Interviewer: The site features a tryptophan on a helix, amid charged side chains. It belongs to a four helix bundle protein from Candidatus Peribacteria.

Target: MHIRMHEKLIVWQESHKLCVWVYQLTGKFPDRERFGLITQMQRASFSVSANIAEGNRRRTTRDKIRFLNISAASLEEVHSGFFLAKDLQYISLEEFHKTDIFINRVSYLLMRFTIALKNV

Starting antibody Fv: VH: QVQLQQSGAELAKPGASVNLSCKASGYTFDYESIHWVKQRPGQGLEWIGYIIPEDGKVSYNQQFKDKATLTADKSSSTAYMQLSRLTYEDSSVYYCARSPETGFFFIDVMAVWGTGTTVTVSS VL: DVLMTQIPLSLPVSLGDQASISCRSSQNLSRSNGDTSLEWYLQKPGQSPKLLIYKASERASGVPDRFSGSGSGTDFTLKISRVEAEDLGVYYCFQSGFDNRTFGSGTKLEIK

Here is the predicted structure of the unmutated complex.
Amino acid sequence: MHIRMHEKLIVWQESHKLCVWVYQLTGKFPDRERFGLITQMQRASFSVSANIAEGNRRRTTRDKIRFLNISAASLEEVHSGFFLAKDLQYISLEEFHKTDIFINRVSYLLMRFTIALKNV
Amino acid sequence: QVQLQQSGAELAKPGASVNLSCKASGYTFDYESIHWVKQRPGQGLEWIGYIIPEDGKVSYNQQFKDKATLTADKSSSTAYMQLSRLTYEDSSVYYCARSPETGFFFIDVMAVWGTGTTVTVSS
Amino acid sequence: DVLMTQIPLSLPVSLGDQASISCRSSQNLSRSNGDTSLEWYLQKPGQSPKLLIYKASERASGVPDRFSGSGSGTDFTLKISRVEAEDLGVYYCFQSGFDNRTFGSGTKLEIK
Repeated sequence: MHIRMHEKLIVWQESHKLCVWVYQLTGKFPDRERFGLITQMQRASFSVSANIAEGNRRRTTRDKIRFLNISAASLEEVHSGFFLAKDLQYISLEEFHKTDIFINRVSYLLMRFTIALKNV
Repeated sequence: QVQLQQSGAELAKPGASVNLSCKASGYTFDYESIHWVKQRPGQGLEWIGYIIPEDGKVSYNQQFKDKATLTADKSSSTAYMQLSRLTYEDSSVYYCARSPETGFFFIDVMAVWGTGTTVTVSS
Repeated sequence: DVLMTQIPLSLPVSLGDQASISCRSSQNLSRSNGDTSLEWYLQKPGQSPKLLIYKASERASGVPDRFSGSGSGTDFTLKISRVEAEDLGVYYCFQSGFDNRTFGSGTKLEIK
């Protein structure tokens, strides 16, 4: 079975799992948010993993880091969205705590991957 | 399949403290919460709080915030509850319970329960 | 705190009877997405509690279809269509919609 190079990256794997998590949890938002906060957060979460995959195929370290910076920015957008969702009571405090932990894990992995690329 | 193994019975004097443990075995999801529940003899259930072992985030029932302290060691998959300044009213069975594994269902319910730890406070 | 009131406190039945247990919350348990943060647990004699129903009406894995939950807002009901001996024990409703979660006082299902 052929496996793409980004599938071997731990940061991509965890960002992909986070994307699934975001799609599932935003399903708990009220229907009035379908074309608002739901769509916006789902798109941002996909952008995290997609930009890691795209950056991995770029030729220069500078380009790779540019795409990882886009991933990191999209991850912050996801966190801001869940902070808002908690304050709007779309999700419980327990749901927010679990999500915050997951986002921080992906953020840490992105930072470590970016540092590793700079040190090559 | 996840199982929760709780520590053995405790006998303590008024004013003392005890530590109870709850060890998860089998598959666990990294971000699960471990809940604690009290049951006095012949009485109903009282929710104490939860801990998320991954980073130690806790939430307490207000009635228990000065009685119970929740901690965890994620490397051993073990949650702990310390009960302090014990009184006779703390004599109870204490259960731990966990949320279900995430997947297609994100449900924060107490789906898997330990067998309970009996604490007896007597002089 | 959210007060959870169960009625009755004791429910004597004959095997094969239908049983109905009521639970009332002092606060609305409906979430913004329409979910209801209400669970039912059964504690059989000498055992740990077991999850029966979540979201007011969804049966947990392995729970027989003779158990059904209903209700919304503040008023909830657990029904058992044909009581079997393994159903005896204490039933608790539980709200998980507020940070300080609370159990009802319990309903003991017992033989007449």

Designer: Every structure here, and every gain or loss in binding, is computed rather than measured. HC and LC mark the binder's heavy and light chains, each numbered sequentially. Unmarked residues, like that Trp21, are the target's.

Interviewer: With HC Lys57 to Arg, HC Val58 to Thr, HC Ser99 to Asp and HC Asp108 to Asn, would the binder lose grip?

Designer: No, its predicted grip tightens, making this mutant the current lead. HC Asp99 takes over the salt bridge to Lys98, though near Glu94. Neutral HC Asn108 hydrogen-bonds to Lys98, plausibly easing repulsion from Glu94 and Glu95. HC Arg57 keeps the bridge to Asp100. No edit can be credited alone.

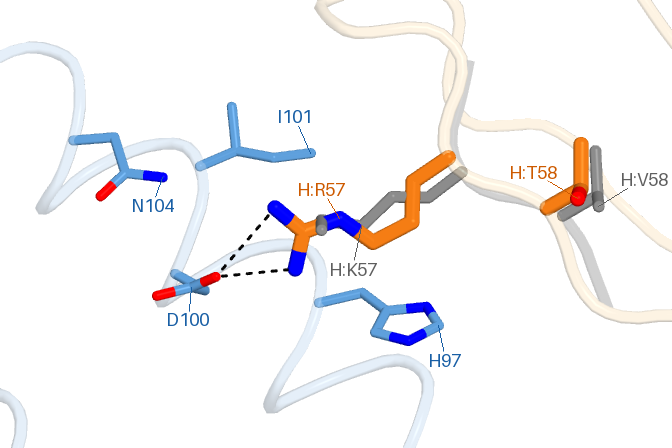
HC Lys57 to Arg and HC Val58 to Thr near His97, Asp100 and Ile101, with old side chains gray, new ones orange and target residues blue. In every panel, a dashed line is a polar contact in that particular model; the text counts only contacts that most of the models share.

Interviewer: Do HC His35 to Asn, HC Asp55 to Glu, LC Arg31 to Gly and LC Asp99 to Asn leave binding better or worse?

Designer: Far worse, as modelled. LC Gly31 gives up arginine's salt bridge to Glu95 and hydrogen bond to the Tyr90 backbone. A new bond from HC Glu55 to Asn104 apparently cannot compensate.

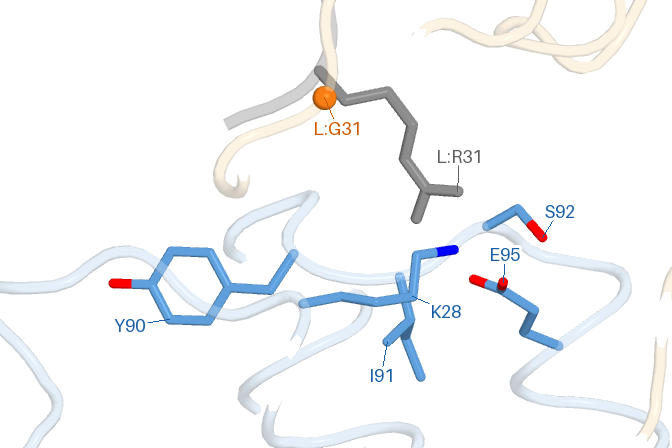
LC Arg31 to Gly near Lys28, Tyr90 and Glu95.

Interviewer: Does a mutant with HC Tyr31 to Phe, HC Arg57 to Lys and HC Asn108 to Thr bind less well?

Designer: Yes, far less well in prediction, with no reliable placement on the target. Phenylalanine lacks the hydroxyl that probably bonds HC Tyr31 to Arg105, but the cause is uncertain.

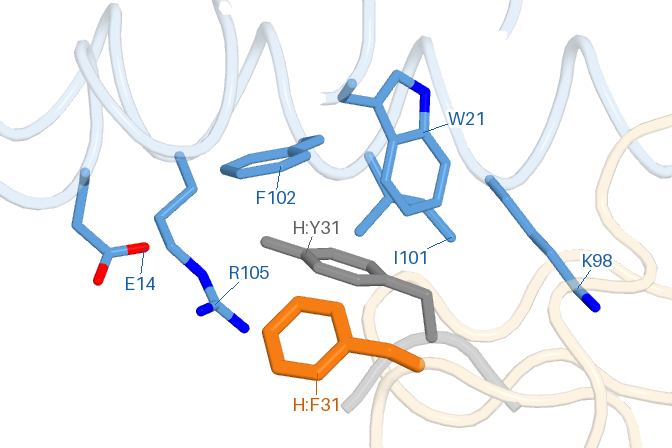
HC Tyr31 to Phe, laid onto the earlier pose, near Trp21, Phe102 and Arg105.

Interviewer: Rate HC Ser33 to Asp, HC Asp99 to Asn and HC Asn108 to Ile.

Designer: Very harmful, the predictions say. HC Ser33 hydrogen-bonds to both Glu94 and Lys98. Aspartate there pairs with Lys98 but brings negative charge against Glu94, while the other edits give up their own bonds to Lys98.

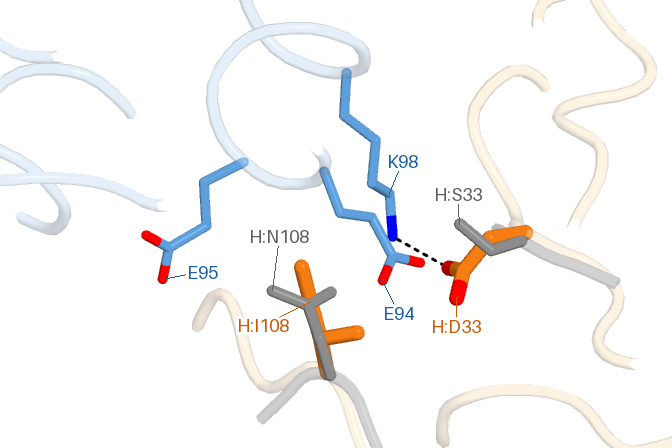
HC Asn108 to Ile and HC Ser33 to Asp near Glu94, Glu95 and Lys98.

Interviewer: What is the impact of HC Ser33 to Glu with LC Asn33 to Gln?

Designer: Predicted binding falls sharply, and no convincing complex emerges. The glutamate may repel Glu94, or the longer glutamine may fit poorly against Lys28.

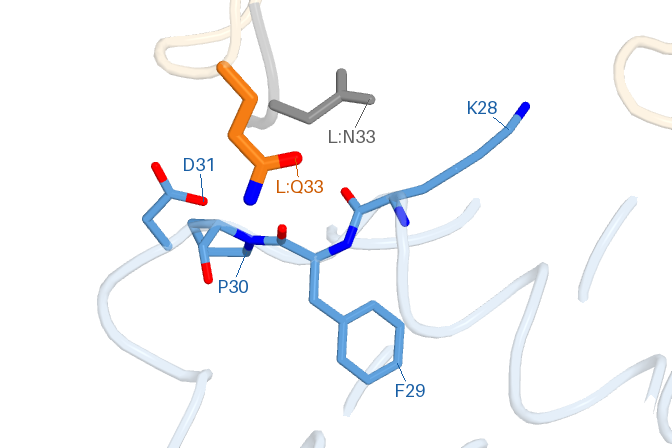
LC Asn33 to Gln, laid onto the earlier pose, near Lys28 and Pro30.

Interviewer: How would HC Tyr31 to His, HC Ile52 to Leu, HC Asp99 to Ala and HC Phe105 to Leu change the interaction?

Designer: They are expected to weaken it. The smaller histidine still touches Trp21 and Phe102, but loses Lys98, Ile101 and Arg105. Alanine also removes the salt bridge to Lys98.

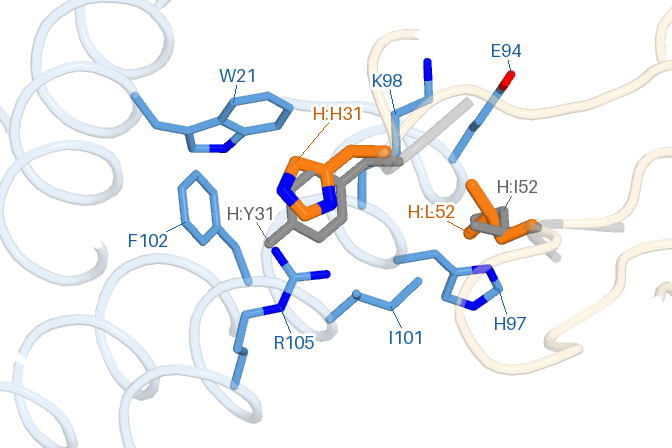
HC Tyr31 to His and HC Ile52 to Leu near Trp21, Ile101 and Phe102.

Interviewer: Would HC Gly103 to Glu with LC Asp35 to Glu loosen the grip?

Designer: No, the modelled grip tightens, and this becomes the current lead. LC Glu35, a carbon longer, reaches Lys28 for a new salt bridge. That seems the likelier explanation, since HC Glu103 makes no lasting contact.

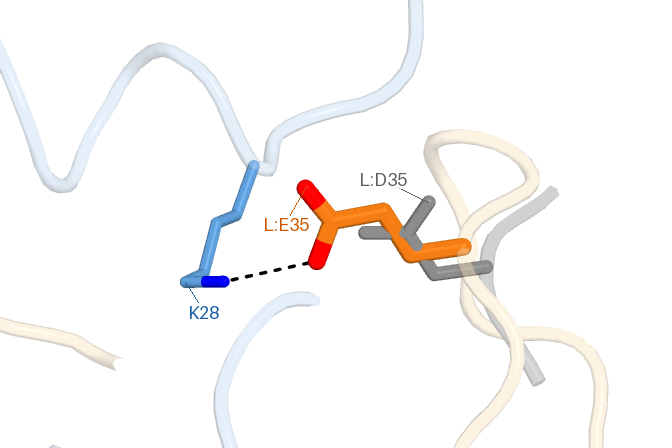
LC Asp35 to Glu near Lys28.

Interviewer: Better or worse with HC Ser33 to Ala, HC Asp55 to Ser, HC Glu103 to Asp and LC Arg31 to Lys?

Designer: Much worse by prediction, with the binder's position unresolved. Alanine cannot hydrogen-bond to Glu94 or Lys98, and lysine may not span Tyr90 and Glu95 as arginine does.

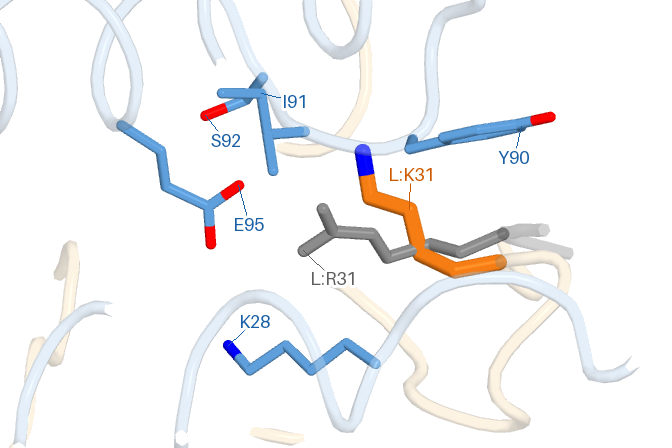
LC Arg31 to Lys near Tyr90 and Glu95.

Interviewer: Is binding weaker with HC Ser33 to Arg, HC Tyr50 to Phe, HC Phe106 to Leu and LC Arg101 to Ile?

Designer: Yes, predicted binding is far weaker, with no dependable arrangement. The edits remove the HC Tyr50 hydroxyl that bonds to His97, the HC Phe106 ring against Trp21 and Leu25, and the LC Arg101 bridge to Glu94. Any could matter, as could crowding by HC Arg33.

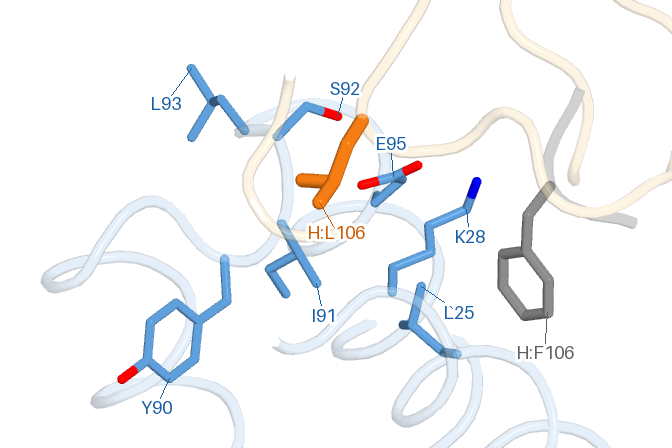
HC Phe106 to Leu, laid onto the earlier pose, near Leu25 and Lys28.

Interviewer: How do you rate HC Tyr50 to Lys with LC Asp99 to Ile?

Designer: Most likely very harmful, and the modelled binder finds no clear seat. Lysine might seem suited to Glu94, but it replaces a ring that rests on that residue and bonds to His97. The edit beside Leu93 may also contribute.

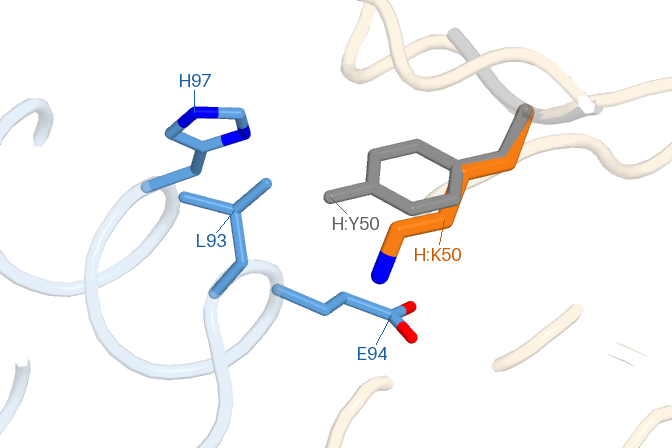
HC Tyr50 to Lys, laid onto the earlier pose, near Glu94 and His97.

Interviewer: What do HC Ser33 to Thr and HC Phe106 to Tyr do to binding strength?

Designer: Computed strength decreases. Threonine keeps the bonds to Glu94 and Lys98, whereas HC Tyr106 loses Leu25 and Lys28. Its added hydroxyl may suit that partly hydrophobic spot poorly.

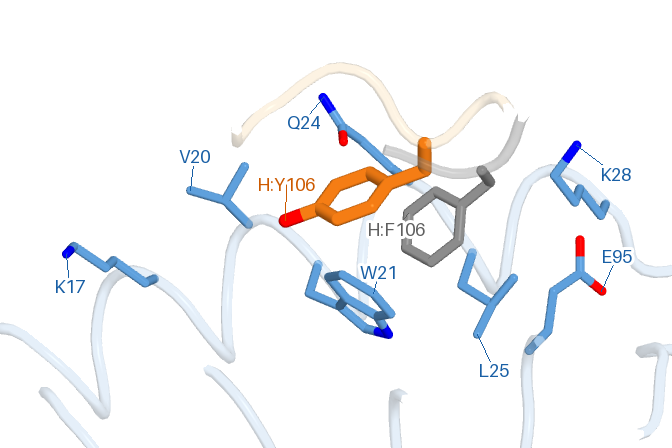
HC Phe106 to Tyr near Trp21, Gln24, Leu25 and Lys28.

Interviewer: How would HC Arg57 to Tyr with LC Asp99 to Val affect the interaction?

Designer: The prediction is a much weaker one, without a trustworthy structure. Uncharged tyrosine cannot form the salt bridge to Asp100, though valine beside Leu93 may share the blame.

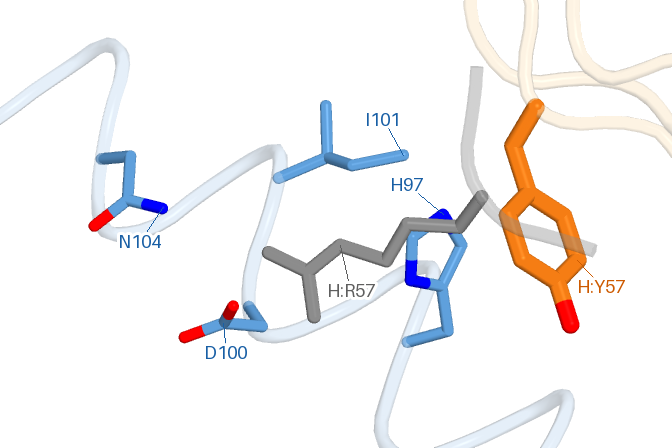
HC Arg57 to Tyr near His97 and Asp100.

Interviewer: Would the binder lose grip with HC Glu32 to Met, HC Glu101 to Gly and LC Ser32 to Gly?

Designer: Yes, it is predicted to loosen. LC Gly32 still bonds to the Gln89 backbone but no longer nestles against Pro30 and Tyr90. The HC positions hardly meet the target, so contacts say little about them.

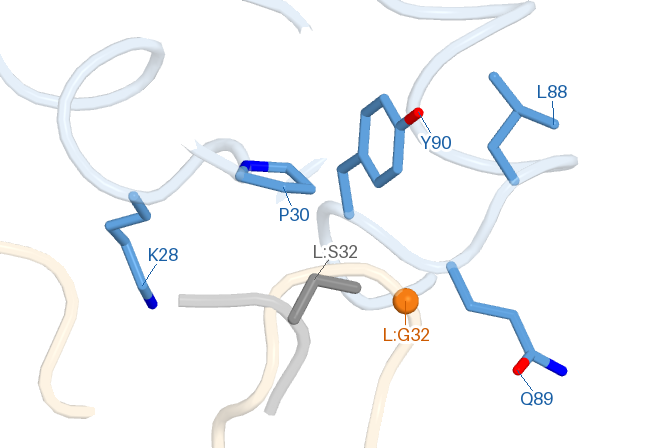
LC Ser32 to Gly near Pro30, Gln89 and Tyr90.

Interviewer: Are HC Tyr31 to Val, HC Phe105 to Tyr and LC Ser32 to Ile better or worse than the current lead?

Designer: Far worse, as computed. Valine keeps only Ile101 from tyrosine's broad footprint, presumably being too short for Trp21, Phe102 and Arg105. LC Ile32 also loses serine's bond to Gln89.

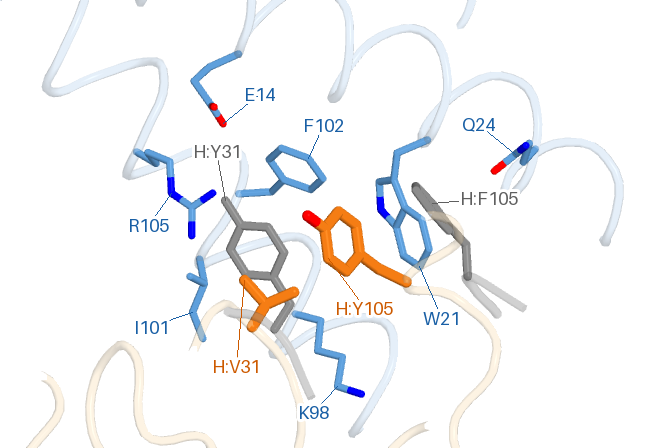
HC Tyr31 to Val and HC Phe105 to Tyr near Trp21, Ile101 and Phe102.

Interviewer: Does a mutant with LC Ser32 to Gly, LC Thr36 to Ile and LC Gly97 to Phe bind less well?

Designer: No, it is predicted to bind better and becomes the current lead. LC Phe97 lays a ring against Gln89, Ile91 and Ser92, where glycine made no contact, and LC Asn33 gains bonds to the Gly27 and Lys28 backbone. LC Ile36 stays off the target. LC Gly32 also appeared in a weaker mutant, so its value is unclear.

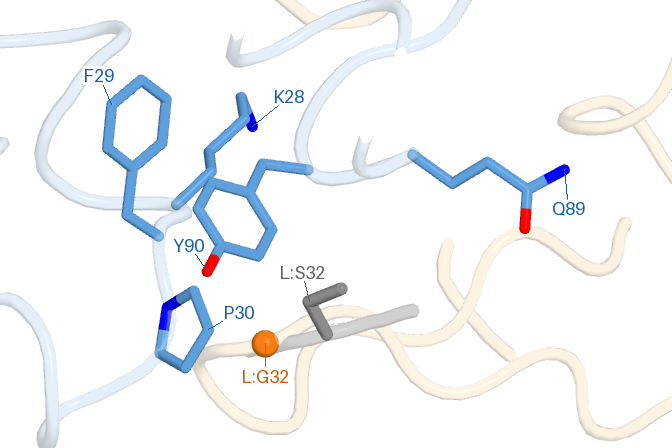
LC Ser32 to Gly near Lys28, Pro30 and Tyr90.

Interviewer: Rate HC Asp55 to Phe, LC Glu35 to Asp and LC Phe97 to Asn.

Designer: Strongly harmful, by prediction. The shorter LC Asp35 loses the bridge to Lys28, and small, polar LC Asn97 leaves the Ile91 loop. HC Phe55 simply takes over the contact with Ile101.

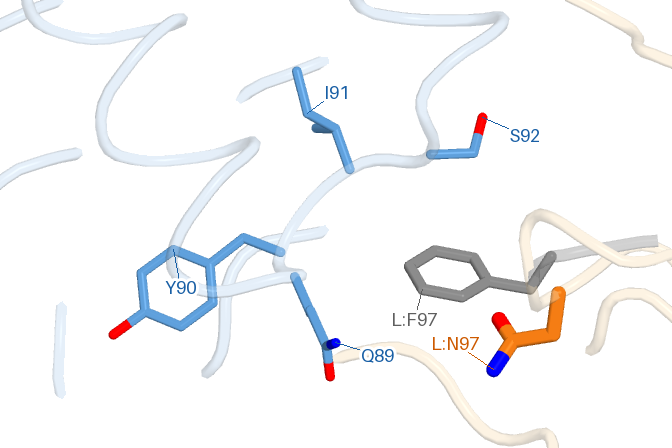
LC Phe97 to Asn near Gln89, Ile91 and Ser92.

Interviewer: Which design is best overall?

Designer: The current lead, predicted to bind far better than the start. It carries HC Arg57, HC Thr58, HC Asp99, HC Glu103 and HC Asn108, with LC Gly32, LC Glu35, LC Ile36 and LC Phe97.

Final sequence: VH: QVQLQQSGAELAKPGASVNLSCKASGYTFDYESIHWVKQRPGQGLEWIGYIIPEDGRTSYNQQFKDKATLTADKSSSTAYMQLSRLTYEDSSVYYCARDPETEFFFINVMAVWGTGTTVTVSS VL: DVLMTQIPLSLPVSLGDQASISCRSSQNLSRGNGEISLEWYLQKPGQSPKLLIYKASERASGVPDRFSGSGSGTDFTLKISRVEAEDLGVYYCFQSFFDNRTFGSGTKLEIK

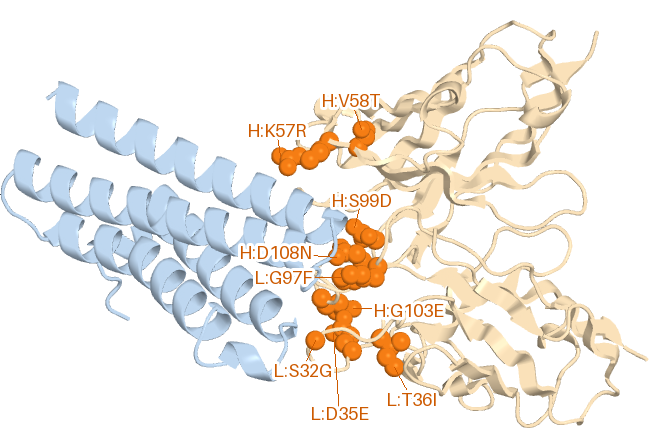
The whole final complex, target pale blue and binder pale orange, with side chains that differ from the start as orange spheres.

Interviewer: What does this target want from a binder?

Designer: The edits came in groups, so these are inferences. The predictions favor aromatic rings: HC Tyr31 across Trp21, Ile101 and Phe102, HC Phe106 on Trp21 and Leu25, HC Tyr50 at Glu94 and His97, and LC Phe97 on the Ile91 loop.

They also favor matched charges with enough reach: HC Arg57 to Asp100, HC Asp99 to Lys98, LC Glu35 to Lys28, LC Arg31 to Glu95 and LC Arg101 to Glu94. Between Glu94 and Lys98, they prefer small, neutral hydrogen-bonding residues, HC Ser33 and HC Asn108. They disfavor charge at HC position 33, shrinking the rings, adding a hydroxyl to HC Phe106 and breaking salt bridges without replacing them.